A minibinder against a DUF4913 domain-containing protein

The surface this binder covered, on a DUF4913 domain-containing protein, was mostly helical, with aromatic and leucine side chains lying among charged ones. Beside the helices ran a loop carrying a glycine, a proline and an arginine.

The target sequence: MTYPTGPEAAETAKPFFILYLEGSEYAEELRRLSYWVEDLLLPVYGAEVTSSTPWCPRWREHPEAIAYLHGLWLAWQERTGPRAQPSDPATWHQSYLWPTMDALRSPNGPFAGCKPGGHRPKERPRVERDDGPDC

The starting minibinder, 93 residues long: SRRRRIRRALRIFRLAYYNIDFYFRLGRADERVDRAARSLLRRAYSFAKRNLPGREIRRLRRLYNRAISAGRVRSSDFRAFFELFLRVMEEAL

This is the structural model for those sequences.
């Protein structure tokens, strides 16, 4: 799945949601996201890991975290890119960064039970349909 | 050192490239995006001339000239230049 490239593309644009991507498109998008997470987000905004503010070093094993972080990164691009207004970076911090990090680093969030040295897989709620999406 | 300069520049250029390429991928590359793309191309090519081997400059020059000569920078030309530029920068580390 690729972004539309024409002037009329905004109304017919394909979703930017990373979990809809497949194969090499997904891998490339995740690679770009990983550079941003590891080169900017964590070095600048990553607070100390504690049991009350967990962070998984293998965050890419958590699909919810991938989805949250990708959305945060897209907002970063919009709010700090060439079309941004001077107040947009402040909006990014207030409206996107802190709510995202609060959700991810909640003791009840997707990283709960993960420690600096290890990822802890979580049991997902059961779905009783046979033709559900592949997880 | 030269290695430290390249490492810092690689980070800056990669993040800026992604921010501009975002609008190309949306199909929303307006005049502000075009000015930013031209500026980034010029700065990246200038950095390459000062810091990278001459054989790589010849490859980059062709892509740079193609990108900058259009009335508006085309997404494919922008991507072709930066894919090579970032690769060459990584190889220089």
């Amino acid at each position: 799945m690729t972004y539309p490239t024409g002037p009329e593309a905004a109304e017919t644009a394909k979703p930017f949601f990373i979990l809809y991507l497949e194969g090499s498109e997904y891998a490339e998008e995740l690679r770009r996201l990983s550079y941003w997470v590891e080169d900017l987000l964590l070095p600048v905004y990553g607070a100390e890991v504690t049991s009350s503010t967990p962070w998984c070093p293998r965050w890419r094993e958590h699909p919810e975290a991938i989805a949250y972080l990708h959305g945060l990164w897209l907002a970063w691009q919009e709010r700090t890119g060439p079309r941004a207004q001077p107040s947009d970076p402040a909006t990014w911090h207030q409206s996107y960064l802190w709510p995202t990090m609060d959700a991810l680093r909640s003791p009840n969030g997707p990283f709960a039970g993960c420690k600096p040295g290890g990822h802890r897989p979580k049991e997902r709620p059961r779905v009783e349909r046979d033709d559900g999406p592949d997880c | 050192s030269r290695r430290r300069r390249i490492r810092r520049a690689l980070r800056i250029f990669r993040l800026a490239y992604y921010n501009i390429d975002f609008y190309f991928r949306l199909g929303r590359a307006d005049e502000r995006v075009d000015r930013a793309a031209r500026s980034l191309l010029r700065r990246a090519y200038s950095f390459a001339k000062r810091n990278l081997p001459g054989r790589e400059i010849r490859r980059l020059r062709r892509l740079y000239n193609r990108a900058i000569s259009a009335g508006r920078v085309r997404s494919s030309d922008f991507r072709a230049f930066f894919e090579l530029f970032l690769r060459v920068m990584e190889e220089a580390l």

The structures were all predicted, and every binding outcome was inferred from them, with nothing measured.

The binder's first helix lay across the target's helices, while its next loop and second helix met target P82 and R83. Each design was made from the running best and compared with it. Changed residues always belong to the binder, and the residues they touch to the target. Both chains have an R32, so I will specify which.

The first design combined R11G and S75R. R11, in the first helix, had grazed target D39, and S75, in the fourth, had no steady contact. The predicted effect was positive, and both changes were carried forward. G11 brushed target Y35, R75 sat near the like charge of target R32, and binder Y23 gained a hydrogen bond to the backbone of target E78. That bond may have helped, though neither change could be credited separately.

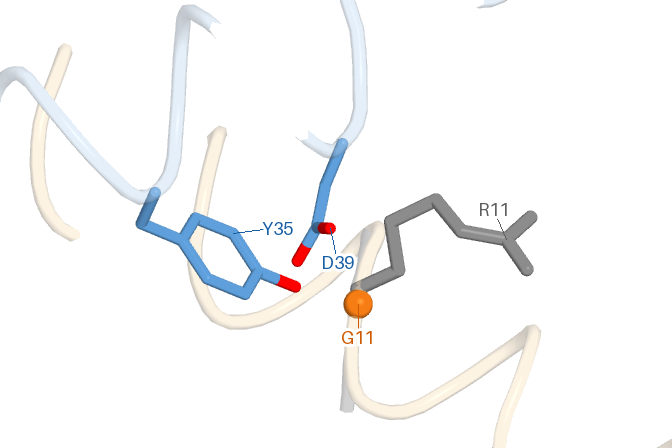
R11G beside target Y35 and D39, with the old side chain in gray, the new in orange and target residues in blue. Throughout, dashed lines are the polar contacts of just the one model drawn; some don't hold up in repeat predictions, and the text doesn't count them.

Y23I replaced that first-helix tyrosine, which also rested against target P82 and R83. Its predicted effect was strongly negative, and the binder could not be placed reliably. Isoleucine has neither a hydroxyl nor a flat ring to lay against proline, and either loss could have mattered.

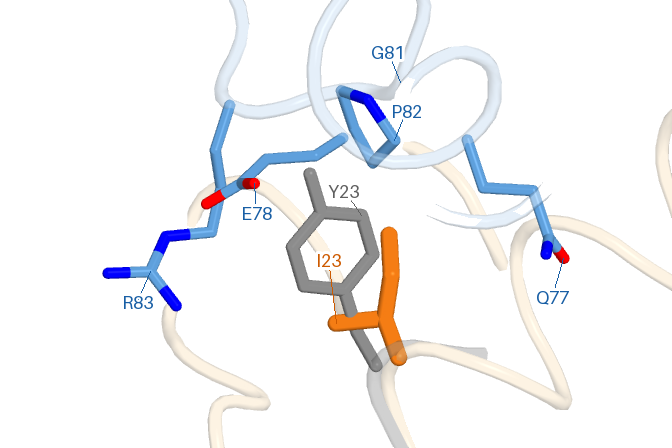
Y23I laid onto the earlier pose, with target E78, P82 and R83.

Next came R25P with R32W. R25, in the first helix, had formed a salt bridge with target E29 near target R32, while binder R32, in the second, lay against target R83. The pair had a large negative predicted effect, leaving no dependable binding arrangement. Proline may have distorted the helix as well as removing the bridge, or tryptophan may have been too bulky.

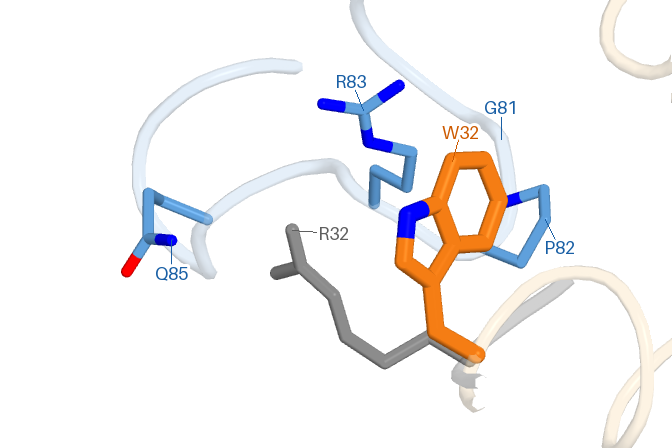
Binder R32W laid onto the earlier pose, near target P82 and R83.

F22L changed a first-helix ring that lay across target L74, Q77 and E78. The predicted effect was sharply negative, and the binder's position became uncertain. Leucine is also hydrophobic, so this site probably needed the breadth of a ring.

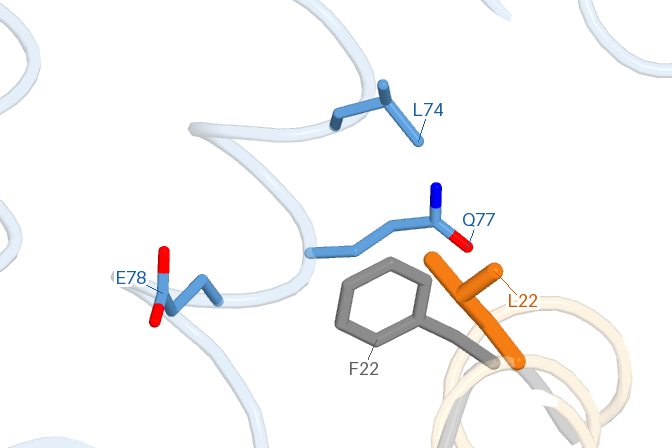
F22L overlaid on the earlier pose, with target L74, Q77 and E78.

In the second helix, V33Y changed a valine touching target R83. This brought a large negative predicted effect, with no trustworthy placement. The space beside the target loop was perhaps too tight for tyrosine.

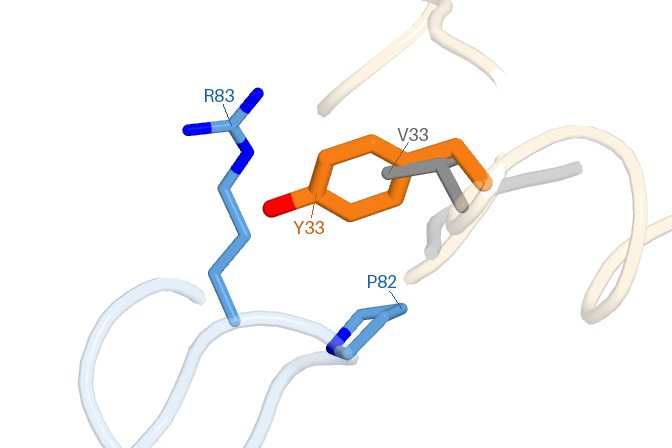
V33Y beside target P82 and R83.

R25E and R28Y altered the partner of target E29 and a loop residue whose backbone hydrogen-bonded to target R83. Together their predicted effect was strongly negative, and no convincing complex emerged. A glutamate facing E29 would be expected to repel it, although the loop change may have contributed.

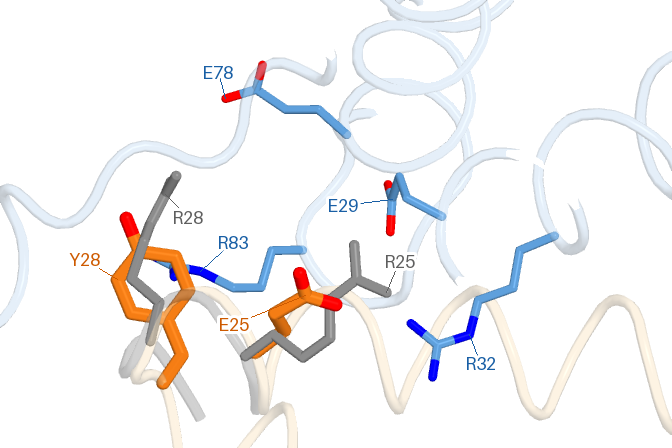
R25E and R28Y on the earlier pose, with target E29, R32, E78 and R83.

Y18M exchanged a first-helix ring nestled among target R32, Y35 and W73. The predicted effect was heavily negative, with the docking left unresolved. Flexible methionine presumably could not replace a flat face between an arginine and aromatic neighbours.

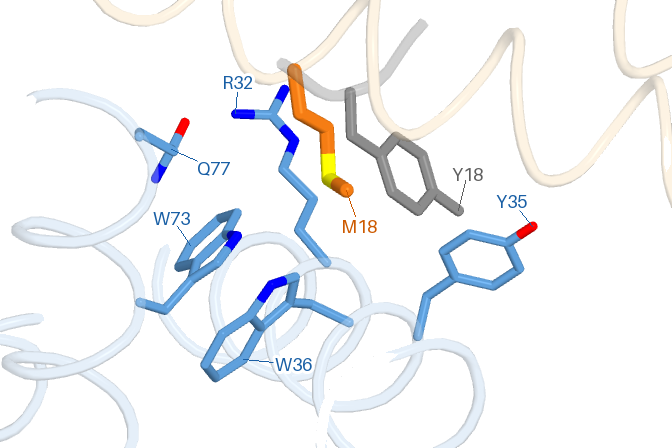
Y18M among target R32, Y35 and W73.

Another design joined F22L to R25M, changing the ring over target L74, Q77 and E78 and the bridge to E29. Here the predicted effect was very negative, and no reliable fit was found. F22L had done as much alone, so little could be learned about the methionine.

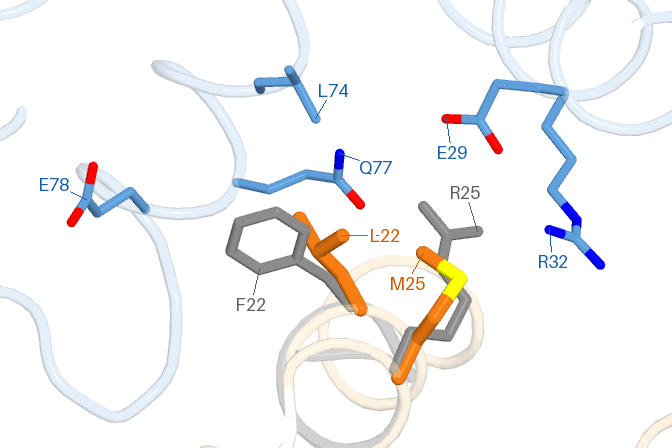
F22L and R25M on the earlier pose, with target E29, L74, Q77 and E78.

R28W and R32D replaced two binder arginines close to the like charge of target R83. A strongly negative predicted effect followed. W28 leaned on R83, but D32 only skimmed target P82 and formed no salt bridge. Binder Y18 and Y23 found new hydrogen bonds, while binder Y18, N19 and F22 lost contacts with target W73, T80 and E78, respectively. The first helix had apparently shifted.

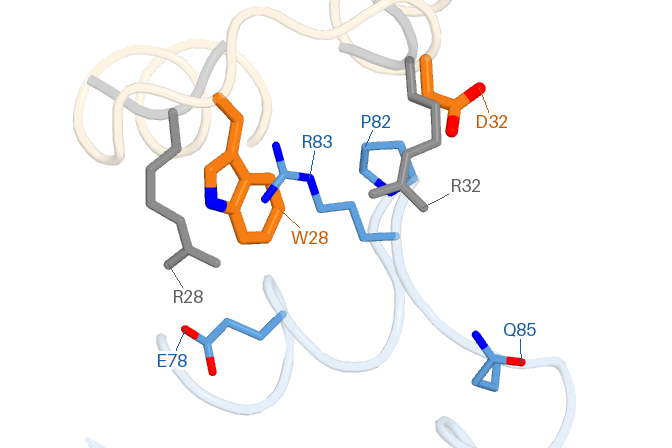
Binder R28W and R32D near target P82 and R83.

Then came G11R, Y18F and M89L. G11 had brushed target Y35, Y18 sat among target R32, Y35 and W73, and M89, in the fourth helix, had no lasting contact. The predicted effect was positive, making this the running best. F18 kept the same neighbours, R11 grazed target D39 again, and binder Y23 lost its bond to target E78. The aromatic site may have preferred a ring without a hydroxyl, or leucine may have suited the binder's own fold.

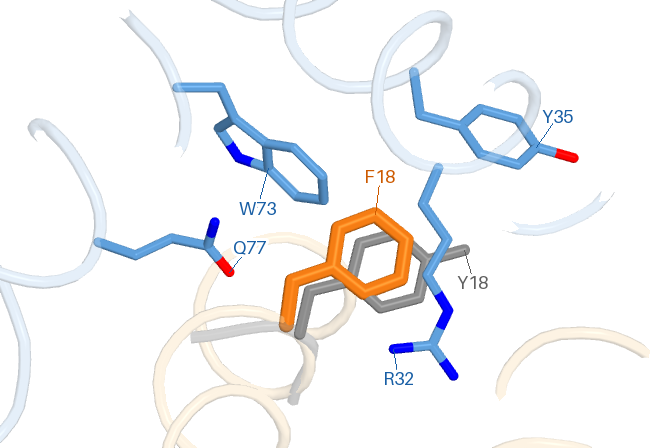
Y18F among target R32, Y35, W73 and Q77.

Y23H and D30G changed the ring against target P82 and R83 and the loop aspartate salt-bridged to R83. Their predicted effect was negative. H23 still met P82 and bonded to the backbone of target Q77, but G30 made no steady contact, and binder R28 lost its backbone bond. A looser hold on R83 was the likely cost.

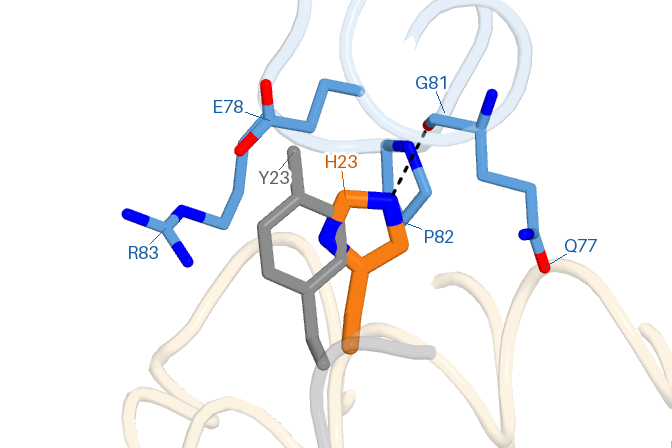
Y23H with target Q77, P82 and R83.

F18Y with R28L changed the ring beside target Y35 and W73 and the residue whose backbone held target R83. The predicted effect proved strongly negative, and the binder found no well-defined position. The restored hydroxyl, a hydrophobic residue in the loop, or both could have been responsible.

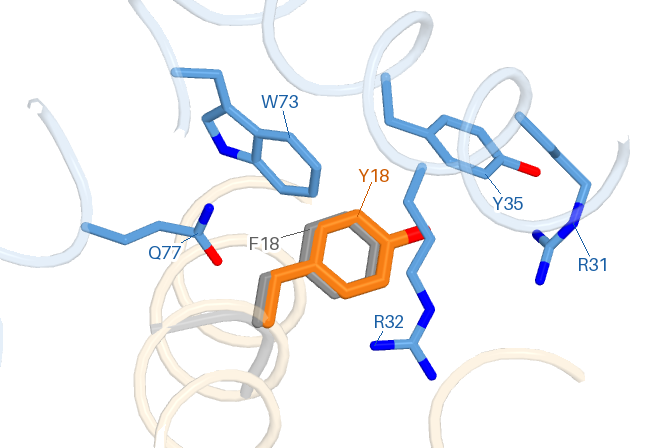
F18Y laid onto the earlier pose, with target R32, Y35 and W73.

Y17V, A36Q and R79M spanned the first, second and fourth helices. Y17 had grazed target R32, A36 touched target P82, and R79 lay near target R32. For this combination the predicted effect was large and negative. V17 and M79 made no steady contact, Q36 still touched P82, and binder I20 lost its packing there. Glutamine may have crowded the proline, but the contacts hardly explained so large a loss.

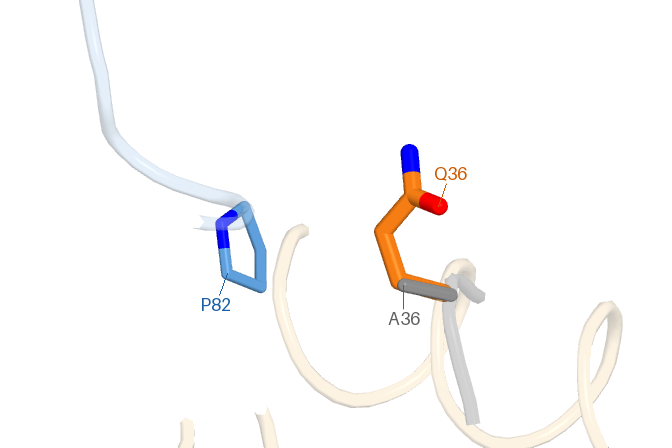
A36Q beside target P82.

R75S restored the starting serine in place of an arginine near target R32. On its own it had a positive predicted effect, and it was carried forward. S75 had no steady partner. Binder R11 settled against target D39 and binder V33 against target P82, while binder R14 lost a salt bridge to D39. Relief of charge repulsion was a plausible reason, suggesting that the first design had gained despite S75R.

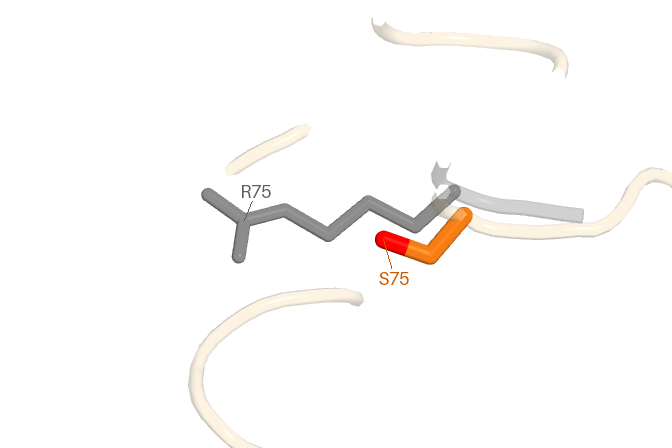
R75S, with no target residue close enough to be drawn.

R28D, R32Y and V33F changed three binder residues around target R83, with V33 also touching P82. The predicted effect was severely negative. D28 did form a salt bridge with R83, and Y32 bonded to the backbone of P82, but F33 scarcely reached R83. Binder N19 lost target Q77 and T80, and binder F22 lost target E78. As with V33Y, an aromatic ring may have been too large here.

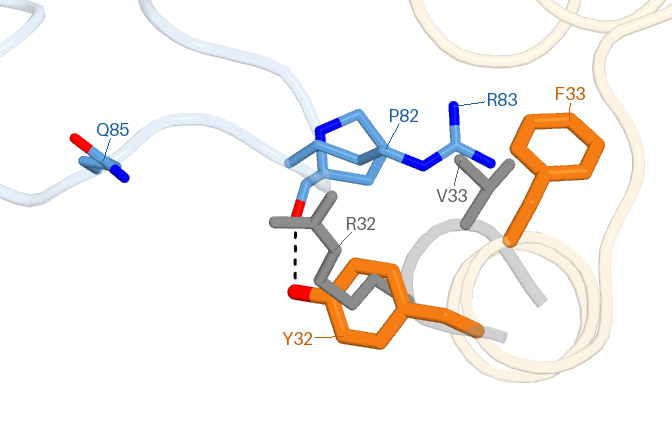
Binder R32Y and V33F with target P82, R83 and Q85.

R14K and F22W altered first-helix residues lying on target Y35 and on target Q77 and E78, respectively. The predicted effect came out negative. K14 kept Y35 and W22 additionally reached target L74, but the hydrogen bond from binder N19 moved from target T80 to the backbone of Q77. The larger ring may have nudged the helix.

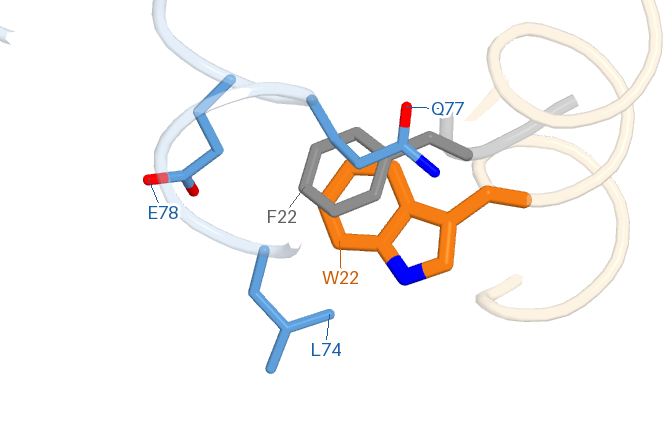
F22W against target L74, Q77 and E78.

F18Y, F22Y and R28K changed the ring beside target W73, the ring on target Q77 and E78, and the loop residue bonded to target R83. Their joint predicted effect was strongly negative. Yet all three kept their contacts, and Y22 added target L74 and a hydrogen bond to E78, while binder V33 lost target P82. The contacts explained little, though burying hydroxyls may have been costly.

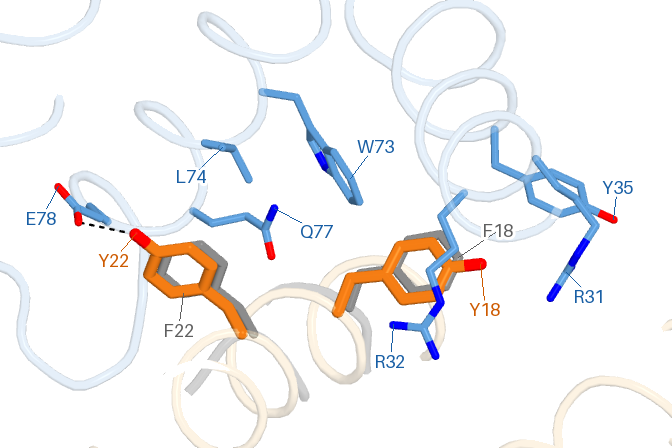
F18Y and F22Y with target Y35, W73, Q77 and E78.

R14M replaced the arginine resting on target Y35. The predicted effect was about neutral, and the running best stayed. M14 lay on Y35 too, although contacts with target D39, W36 and P82 lapsed elsewhere. A long side chain seemed to matter more here than its charge.

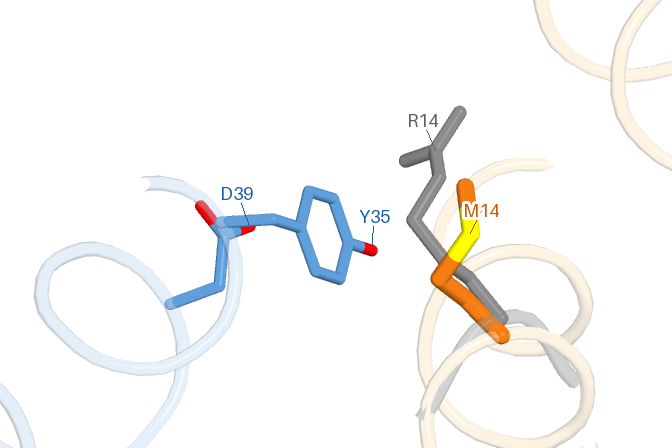
R14M beside target Y35 and D39.

I20S and D21E changed first-helix neighbours, one grazing target P82 and the other salt-bridged to target R32. This pair's predicted effect was negative. Both contacts survived, and binder R14 gained a bridge to target D39, so the interface offered no clear cause. Serine may have supported the helix less well.

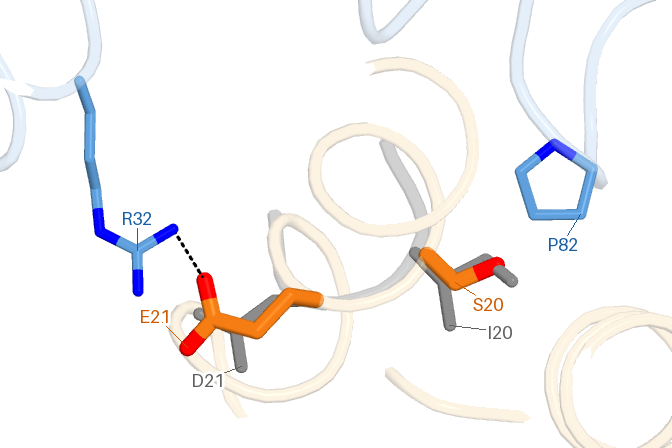
D21E and I20S with target R32 and P82.

The best design overall was the one produced by R75S: SRRRRIRRALRIFRLAYFNIDFYFRLGRADERVDRAARSLLRRAYSFAKRNLPGREIRRLRRLYNRAISAGRVRSSDFRAFFELFLRVLEEAL

It differed from the start only by Y18F and M89L, since positions 11 and 75 had reverted. Their joint predicted effect was strongly positive, and the interface was modelled with confidence, but neither change was tested alone.

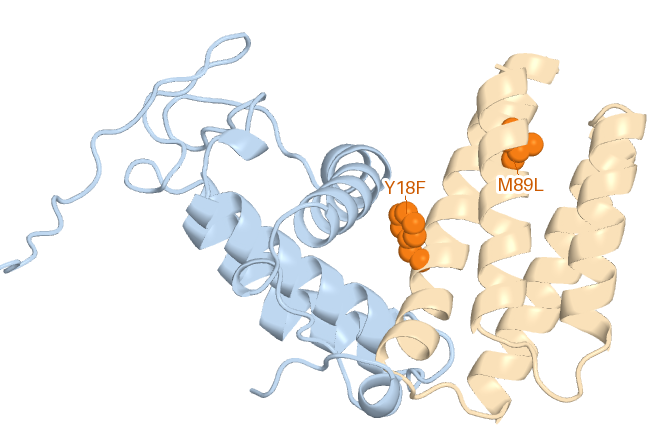
The whole final complex, with the target in pale blue, the binder in pale orange and side chains that differ from the start as orange spheres.

The predictions favored an interface carried by three rings on the binder's first helix: F18 among target R32, Y35 and W73, F22 on target Q77 and E78, and Y23 against target P82 and R83. Around them, binder N19 hydrogen-bonded to target T80, and binder D21, R25 and D30 paired with target R32, E29 and R83, respectively. Beside the target loop, they favored keeping the binder's compact V33 and A36, along with its R28 and R32, while position 14 accepted methionine.

They disfavored aliphatic replacements for the three rings, an aromatic at binder position 33, and arginine at position 75. Designs that lost the bond to target T80 also fared worse in the predictions, even when they gained contacts elsewhere.